The target was bS20, a protein of the small subunit of the bacterial ribosome. Its sequence: MYLKDEKMANHKQAIKRHKQSVKRRSTNRFFMSTMRTHLKRARHALTGEDKDLANDLVKNAAAYINKVASKGIIHRNKASRLVSRMSKRFNVTFEK

The site was a long, mostly helical surface, rich in lysine and arginine, with aromatic side chains near its middle. The binder was a 94-residue minibinder that began as: DESKKMLKKATSTFLDHAVAVFGKSSDGKIEELAKEFKAKDFKSFEELSEYTKKLLKKLEEVANNFKSPENKELLLEMISKFKKLVEKYEKLHQ

The predicted pose of the binder on its target:
Amino acid sequence: MYLKDEKMANHKQAIKRHKQSVKRRSTNRFFMSTMRTHLKRARHALTGEDKDLANDLVKNAAAYINKVASKGIIHRNKASRLVSRMSKRFNVTFEK
Amino acid sequence: DESKKMLKKATSTFLDHAVAVFGKSSDGKIEELAKEFKAKDFKSFEELSEYTKKLLKKLEEVANNFKSPENKELLLEMISKFKKLVEKYEKLHQ
Repeated sequence: MYLKDEKMANHKQAIKRHKQSVKRRSTNRFFMSTMRTHLKRARHALTGEDKDLANDLVKNAAAYINKVASKGIIHRNKASRLVSRMSKRFNVTFEK
Repeated sequence: DESKKMLKKATSTFLDHAVAVFGKSSDGKIEELAKEFKAKDFKSFEELSEYTKKLLKKLEEVANNFKSPENKELLLEMISKFKKLVEKYEKLHQ
């Protein structure tokens, strides 16, 4: 009787931790997926001829990436690398 | 309540991102929605979840008024994905 009550309590705590883990992973996946969407759109614009559109989308992606890093979702070194690569591509494509 | 705390943090972070990316396009409307959300104290997960869904509808209206089709499409996609996250929280809260 007593041991069954302890097993029920431990099982309930394991389910709670699992649900919290799923919520944390889903939240992280949302922010990462959204970052990839920003990057995809900015990179596509960098293959086109519309400098103003490319500039806007690069700025949008950089703002998002930096905010994601400031919240600790990604390392700031990754954020810096992503933003730097995008800025370099913009300058190569449009700066003369 | 852990679910409430987690969802409020996720929604606040989502709104901060929307402000950072689209704030100038929204004529201050996204900033206003973010400020109202952060100031509000929610008594339950259910209250927070319902408020968040109403807030996302308002944010869709802001997105639909953007002059840039690219910014509109981008924000609407972000909102759609965030709605799926809220639904996941609701399912797991039960």

All structures and outcomes here are computed predictions, with no laboratory measurement behind them.

The starting binder met the target through helices 1 and 4. Its M6, L85, Y89 and L92 covered the target stretch from V22 to F30, while its T13, F14, H17, M78 and F82 gathered around target F30, F31 and Y64. Farther along, binder V21 and L74 lay against target H38. Salt bridges joined binder D16 to target K71, and binder E73 and E77 to target R41. Each candidate was made from the best design so far, called the reference, and compared with it.

The swap E73Q, in helix 4, left the prediction about level. Glutamine still rested against target R41 but lacked the charge for glutamate's salt bridge. That bridge appeared dispensable, perhaps because binder E77 also paired with R41. The starting design remained the reference.

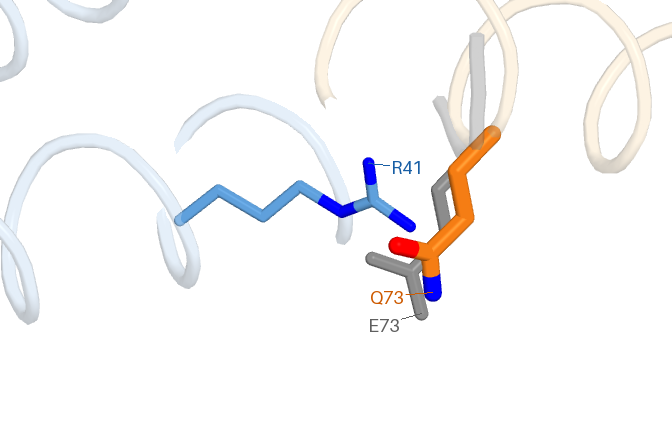
Binder E73Q beside target R41, with the old side chain in gray, the new one in orange and the target residue in blue. Throughout, dashed lines are the polar contacts of just the one model drawn; a bond that most other predictions lack is treated as absent in the text.

L85E was strongly disfavored by the calculation and was dropped. The leucine, in helix 4, had nestled against target S26, T27 and F30, whereas the glutamate version could not be placed reliably. Burying a carboxylate beside an aromatic ring, with no charged partner, was probably too costly.

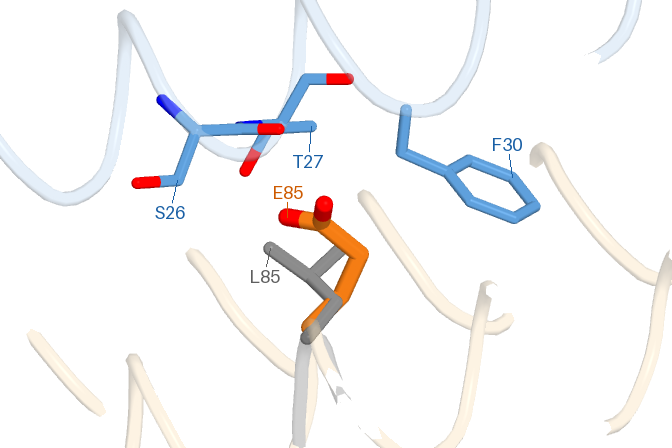
L85E, overlaid on the earlier design's pose, with target S26, T27 and F30.

Together, K81I and L92W made the binder far less likely to bind, by the model. Binder K81 had leaned on target F30 and hydrogen-bonded to S33 and T37, while binder L92 had touched target V22 and K23. No dependable pose emerged. Isoleucine cannot form those hydrogen bonds and tryptophan may have been too bulky, but the effects could not be separated. Neither swap was kept.

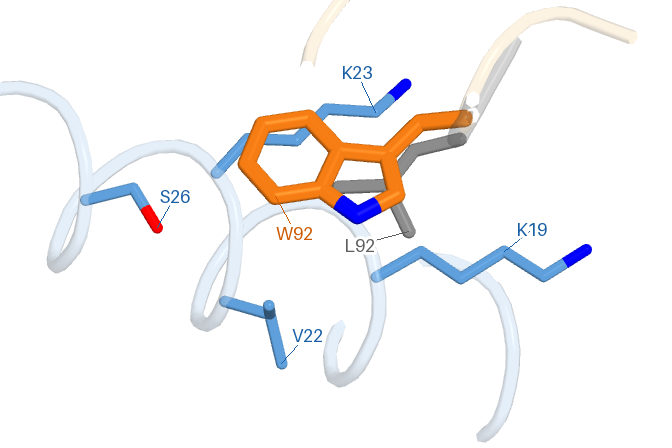
L92W among target K19, V22, K23 and S26.

A candidate with A10K, F14Y and E70D came out far behind in the prediction and was discarded. In the reference, binder A10 grazed target T27 and F31, binder F14 sat against target F30 and F31, and binder E70 met target L53. The new complex was too uncertain to read. A lysine or an added hydroxyl might have disturbed the aromatic patch, though no single swap could be blamed.

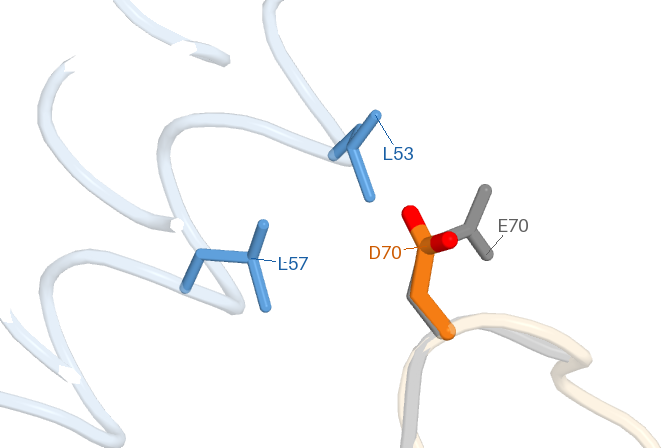
E70D near target L53 and L57, with the variant superimposed on the earlier design's pose.

Reversing a charge with E73K made little difference to predicted binding, and the reference stood. The salt bridge to target R41 gave way to a close approach of like charges, but binder E70 now paired with R41. This nearby acid may have offset the repulsion.

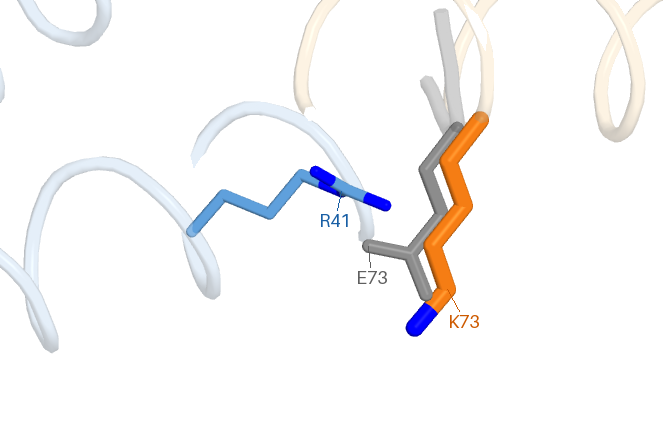
E73K next to target R41.

K81H was neither favored nor disfavored, and was not adopted. Histidine stayed against target F30 but lost the hydrogen bonds to S33 and T37. Elsewhere, binder M6 reached target Q20, binder K88 reached target S26, and binder E70 bridged to target R41. Either the lost bonds mattered little or these gains compensated.

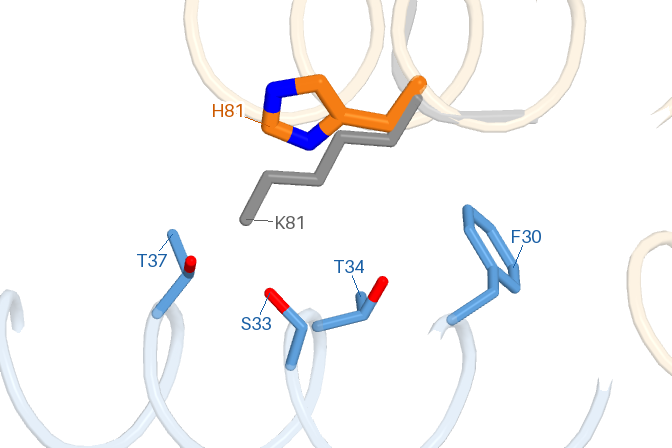
K81H with target F30, S33, T34 and T37.

The pair T13Q and K88V was predicted to boost binding. In helix 1, glutamine lay against target F31 and K71, just as threonine had. In helix 4, the lysine had only brushed target V22 and S26, and valine only brushed S26. These contacts did not explain the gain or show which swap supplied it. Both were carried into the new reference.

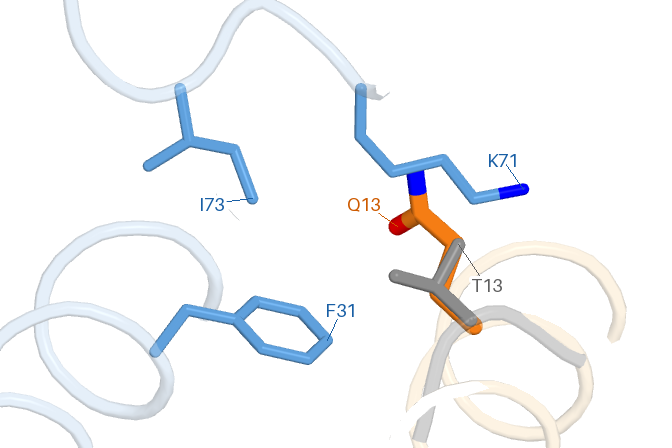
T13Q beside target F31, K71 and I73.

Combining S3D, M6Q and Q13I in helix 1 was predicted to diminish binding sharply. Binder D3 replaced a hydrogen bond to target K23 with packing and a salt bridge, binder I13 kept the contacts with target F31 and K71, and binder D16 gained one with target K67. Position 6, however, gave up its packing along target K23 and R24 for a hydrogen bond to Q20. Losing methionine's nonpolar cover of those long side chains was a plausible cause, though it was not isolated. The set was rejected.

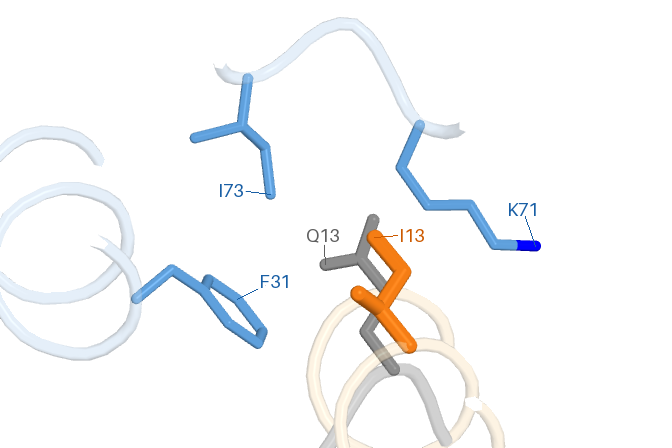
Q13I with target F31, K71 and I73.

With F14M and E77H, the candidate came out roughly even and was set aside. Methionine preserved the contact with target F30. Histidine still touched target T37 but lost both the hydrogen bond to it and the salt bridge to R41. Other contacts shifted in both directions: binder H17 bonded to the backbone of target V68 and binder M78 reached target F30, while binder V21 left target H38 and binder L74 left target R41. Gains and losses may have cancelled.

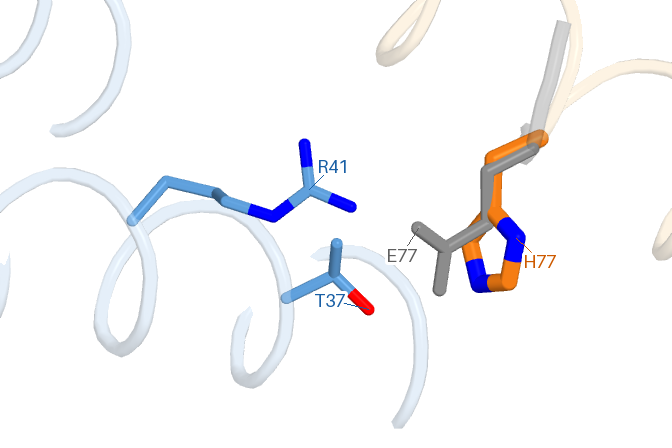
E77H facing target T37 and R41.

The calculation disfavored A10I with L92Q, so neither was retained. Isoleucine pressed against target T27, which alanine had hardly reached, and glutamine added target K19 to the V22 and K23 contacts. Binder V88 also settled on target S26, but binder E2 and M6 lost target Q20 and R24, respectively. Extra bulk at position 10 may have lifted the start of helix 1, or position 92 may have suited a nonpolar residue better.

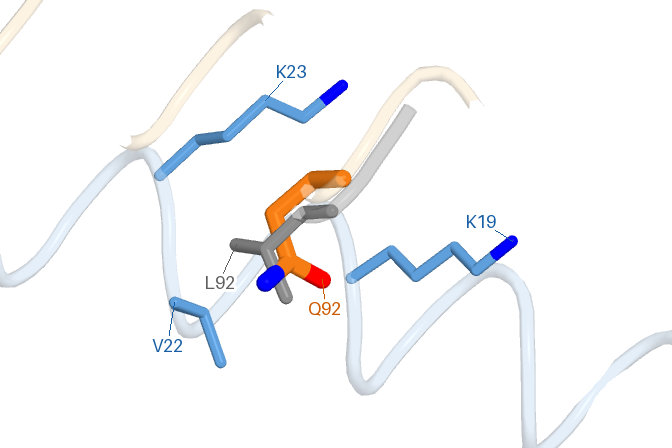
L92Q alongside target K19, V22 and K23.

On its own, E70D fell behind the reference in the prediction and was dropped. Both acids touched target L53 from helix 4, so the contacts offered no clear reason. Keeping the charge while shortening the side chain by one carbon still carried a computed cost.

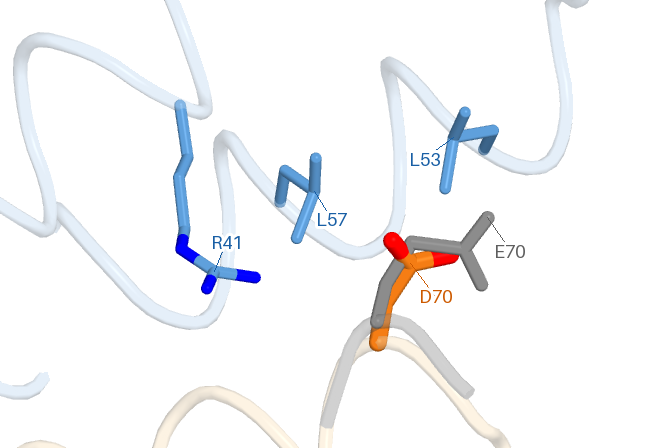
E70D with target R41, L53 and L57.

By the model, S3N was about as likely to bind as the reference, which stayed in place. Asparagine reproduced serine's hydrogen bond to target K23, suggesting that either small polar residue could serve. New contacts from binder M6 to target Q20 and from binder H17 to the backbone of target V68 brought no evident benefit.

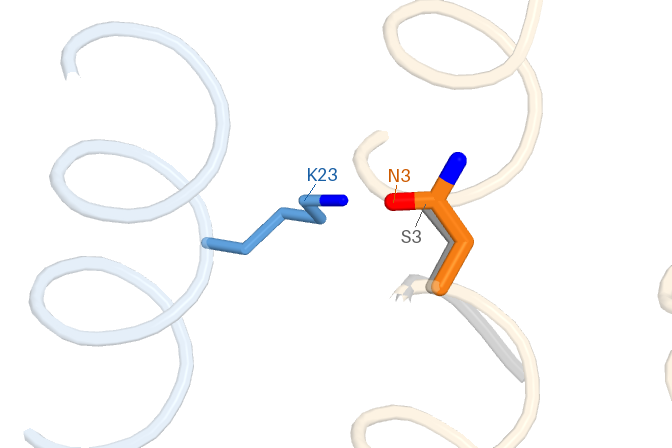
S3N next to target K23.

M6Q paired with M78F came out far behind in the calculation and was not kept. Glutamine touched and hydrogen-bonded to target K23 but lost R24. Phenylalanine spread from target T34 onto T37 and H38, while binder E77 lost its hydrogen bond to target T37 and its salt bridge to R41. The ring may have crowded E77, although M6Q had now appeared in two large setbacks and was also suspect.

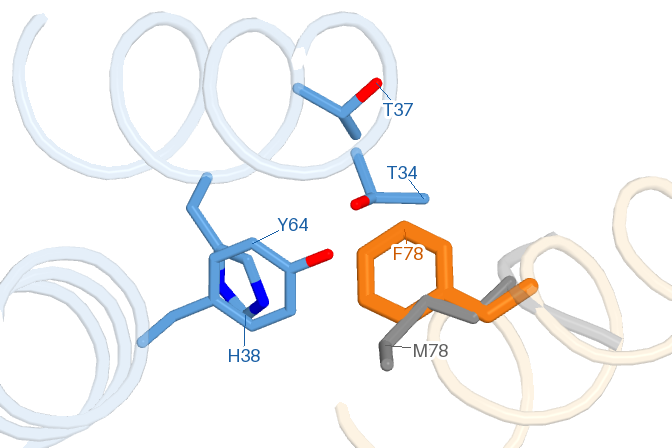
M78F among target T34, T37, H38 and Y64.

The triple swap M6W, F14N and F82W was much less likely to bind, by the model, and was discarded. Binder M6 had lain along target K23 and R24, and binder F14 and F82 had both met target F30. The candidate had no trustworthy placement. Oversized tryptophans or a polar asparagine beside F30 could each have spoiled the fit.

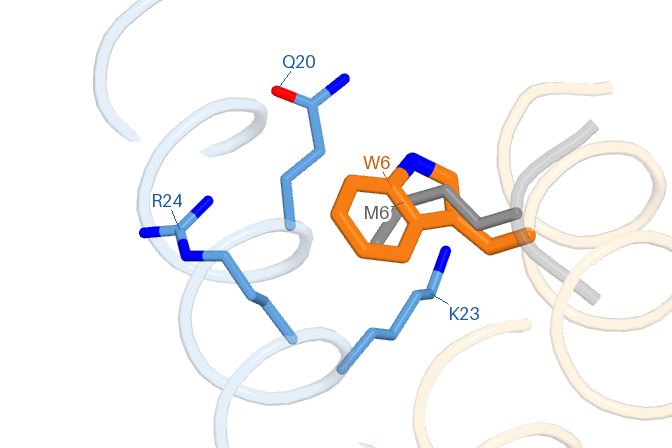
M6W near target Q20, K23 and R24.

A large drop in binding was predicted for Y89Q, so tyrosine stayed. Glutamine kept the contact with target K23 but lost the hydrogen bond to T27. Binder M6 also left target R24, binder L85 left target S26, and binder E77 lost its hydrogen bond to target T37. The rigid ring and its hydroxyl seemed to steady the interface well beyond their own stretch of helix 4.

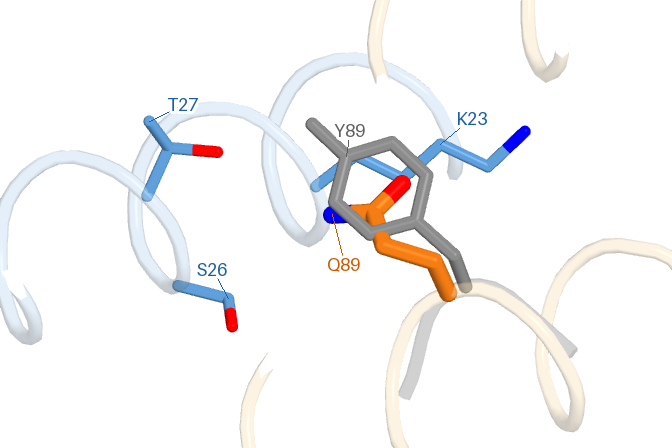
Y89Q with target K23, S26 and T27.

S25K, in helix 1, was favored by the calculation. Serine had made no lasting contact with the target, whereas lysine formed a salt bridge with target D56 and a hydrogen bond with N60. Its length and charge apparently let it reach an acidic spot on a largely basic surface. This candidate became the reference.

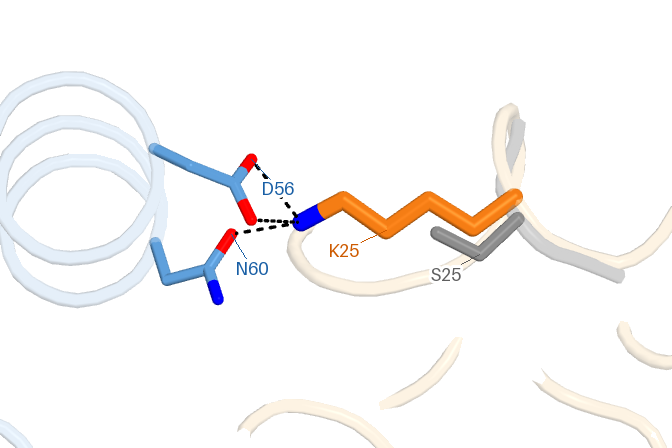
S25K beside target D56 and N60.

E2H, L74K and K81Y together were predicted to diminish binding greatly, and none was carried forward. The binder took a different pose. Its position 2 lost target Q20, and its position 74 left target H38 and R41 to skim T27. Binder K81 had met target F30 and S33, but the tyrosine lay against target F30, F31, Y64 and K67. Repulsion between the new lysine and target R41 may have contributed, as may the tyrosine's attraction to the aromatic patch.

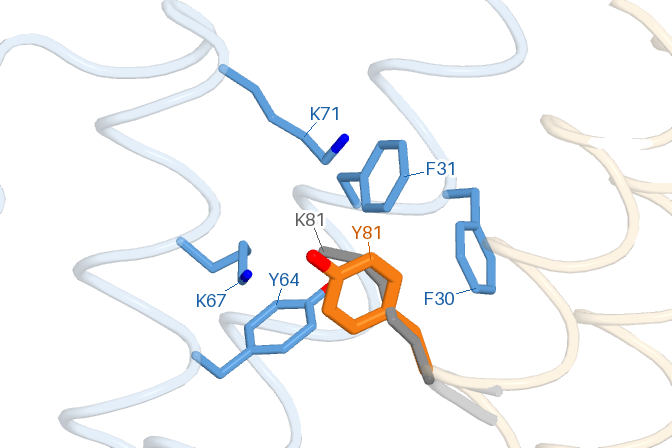
K81Y with target F30, F31, Y64, K67 and K71, the old binder overlaid on the new pose.

The prediction put Y89S far behind the reference, and it was rejected. Tyrosine had rested on target K23 and bonded to T27, but with serine no convincing complex formed. A hydroxyl alone appeared insufficient without the ring's reach and packing surface, in line with the glutamine result.

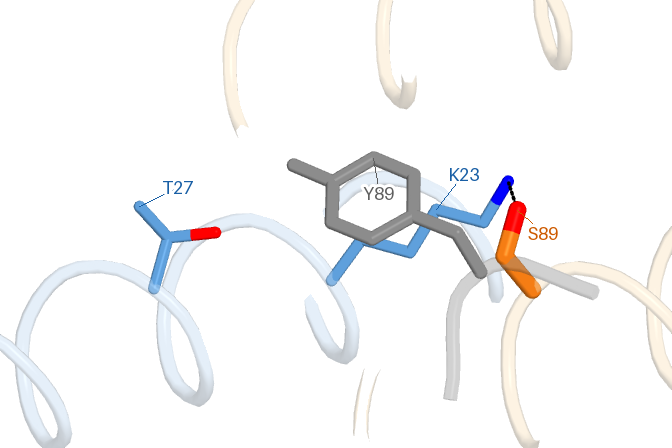
Y89S near target K23 and T27.

A candidate carrying Q13I, F14M and H17A in helix 1 came out ahead in the prediction. Isoleucine covered target F31, K71 and I73, where glutamine in the current reference met only F31. Methionine touched target F31 as well as F30. Alanine kept target Y64 but gave up histidine's contacts with F31 and K67. Meanwhile, binder D16 and A20 closed onto target K67, and binder M78 onto target F30.

A smaller residue at 17 may have let its nonpolar neighbors settle around F31, but the credit belonged to the set, and all three swaps were kept. The result also suggested that Q13I alone had not caused the earlier setback with S3D and M6Q.

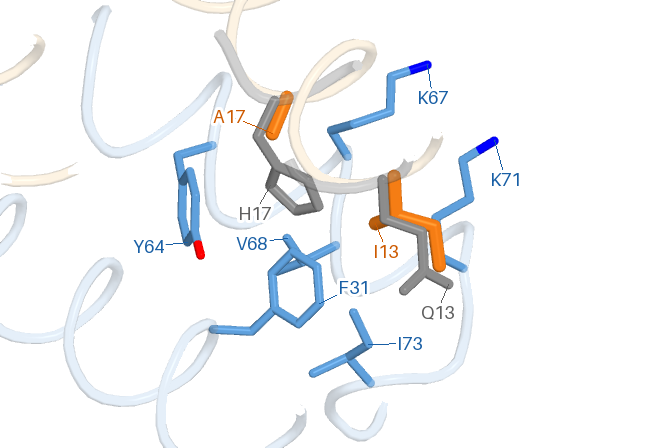
H17A and Q13I among target F31, Y64, K67, V68, K71 and I73.

That candidate was the best overall. It differed from the start by T13I, F14M, H17A, S25K and K88V, had a confidently predicted interface, and was far more likely to bind, by the model. Its sequence: DESKKMLKKATSIMLDAAVAVFGKKSDGKIEELAKEFKAKDFKSFEELSEYTKKLLKKLEEVANNFKSPENKELLLEMISKFKKLVEVYEKLHQ

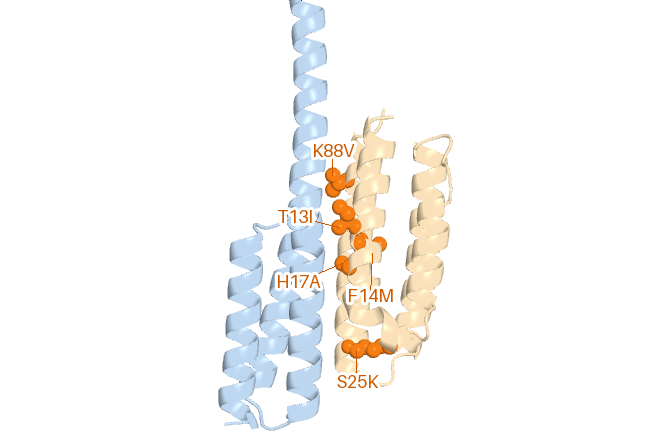
The whole final complex, with the target in pale blue, the binder in pale orange and side chains that differ from the start as orange spheres.

Against this target, the predictions favored a nonpolar center around target F30, F31 and Y64, supplied by binder I13, M14 and a small A17 as a group, alongside M78, F82 and L85. Single swaps gave the clearest support to leucine at binder position 85, tyrosine at 89 to span target K23 and T27, glutamate over aspartate at 70, and lysine at 25 to reach target D56 and N60. Binder M6 and L74 also looked worth keeping nonpolar and similar in size, though that evidence came only from combined swaps. Binder position 73 tolerated neutral or positive residues, position 3 accepted asparagine, and position 81 accepted histidine. The predictions disfavored an acid at 85, a smaller polar residue at 89, and the combinations that put new bulky aromatics at 6, 78, 81, 82 or 92, or lysine at 10 or 74.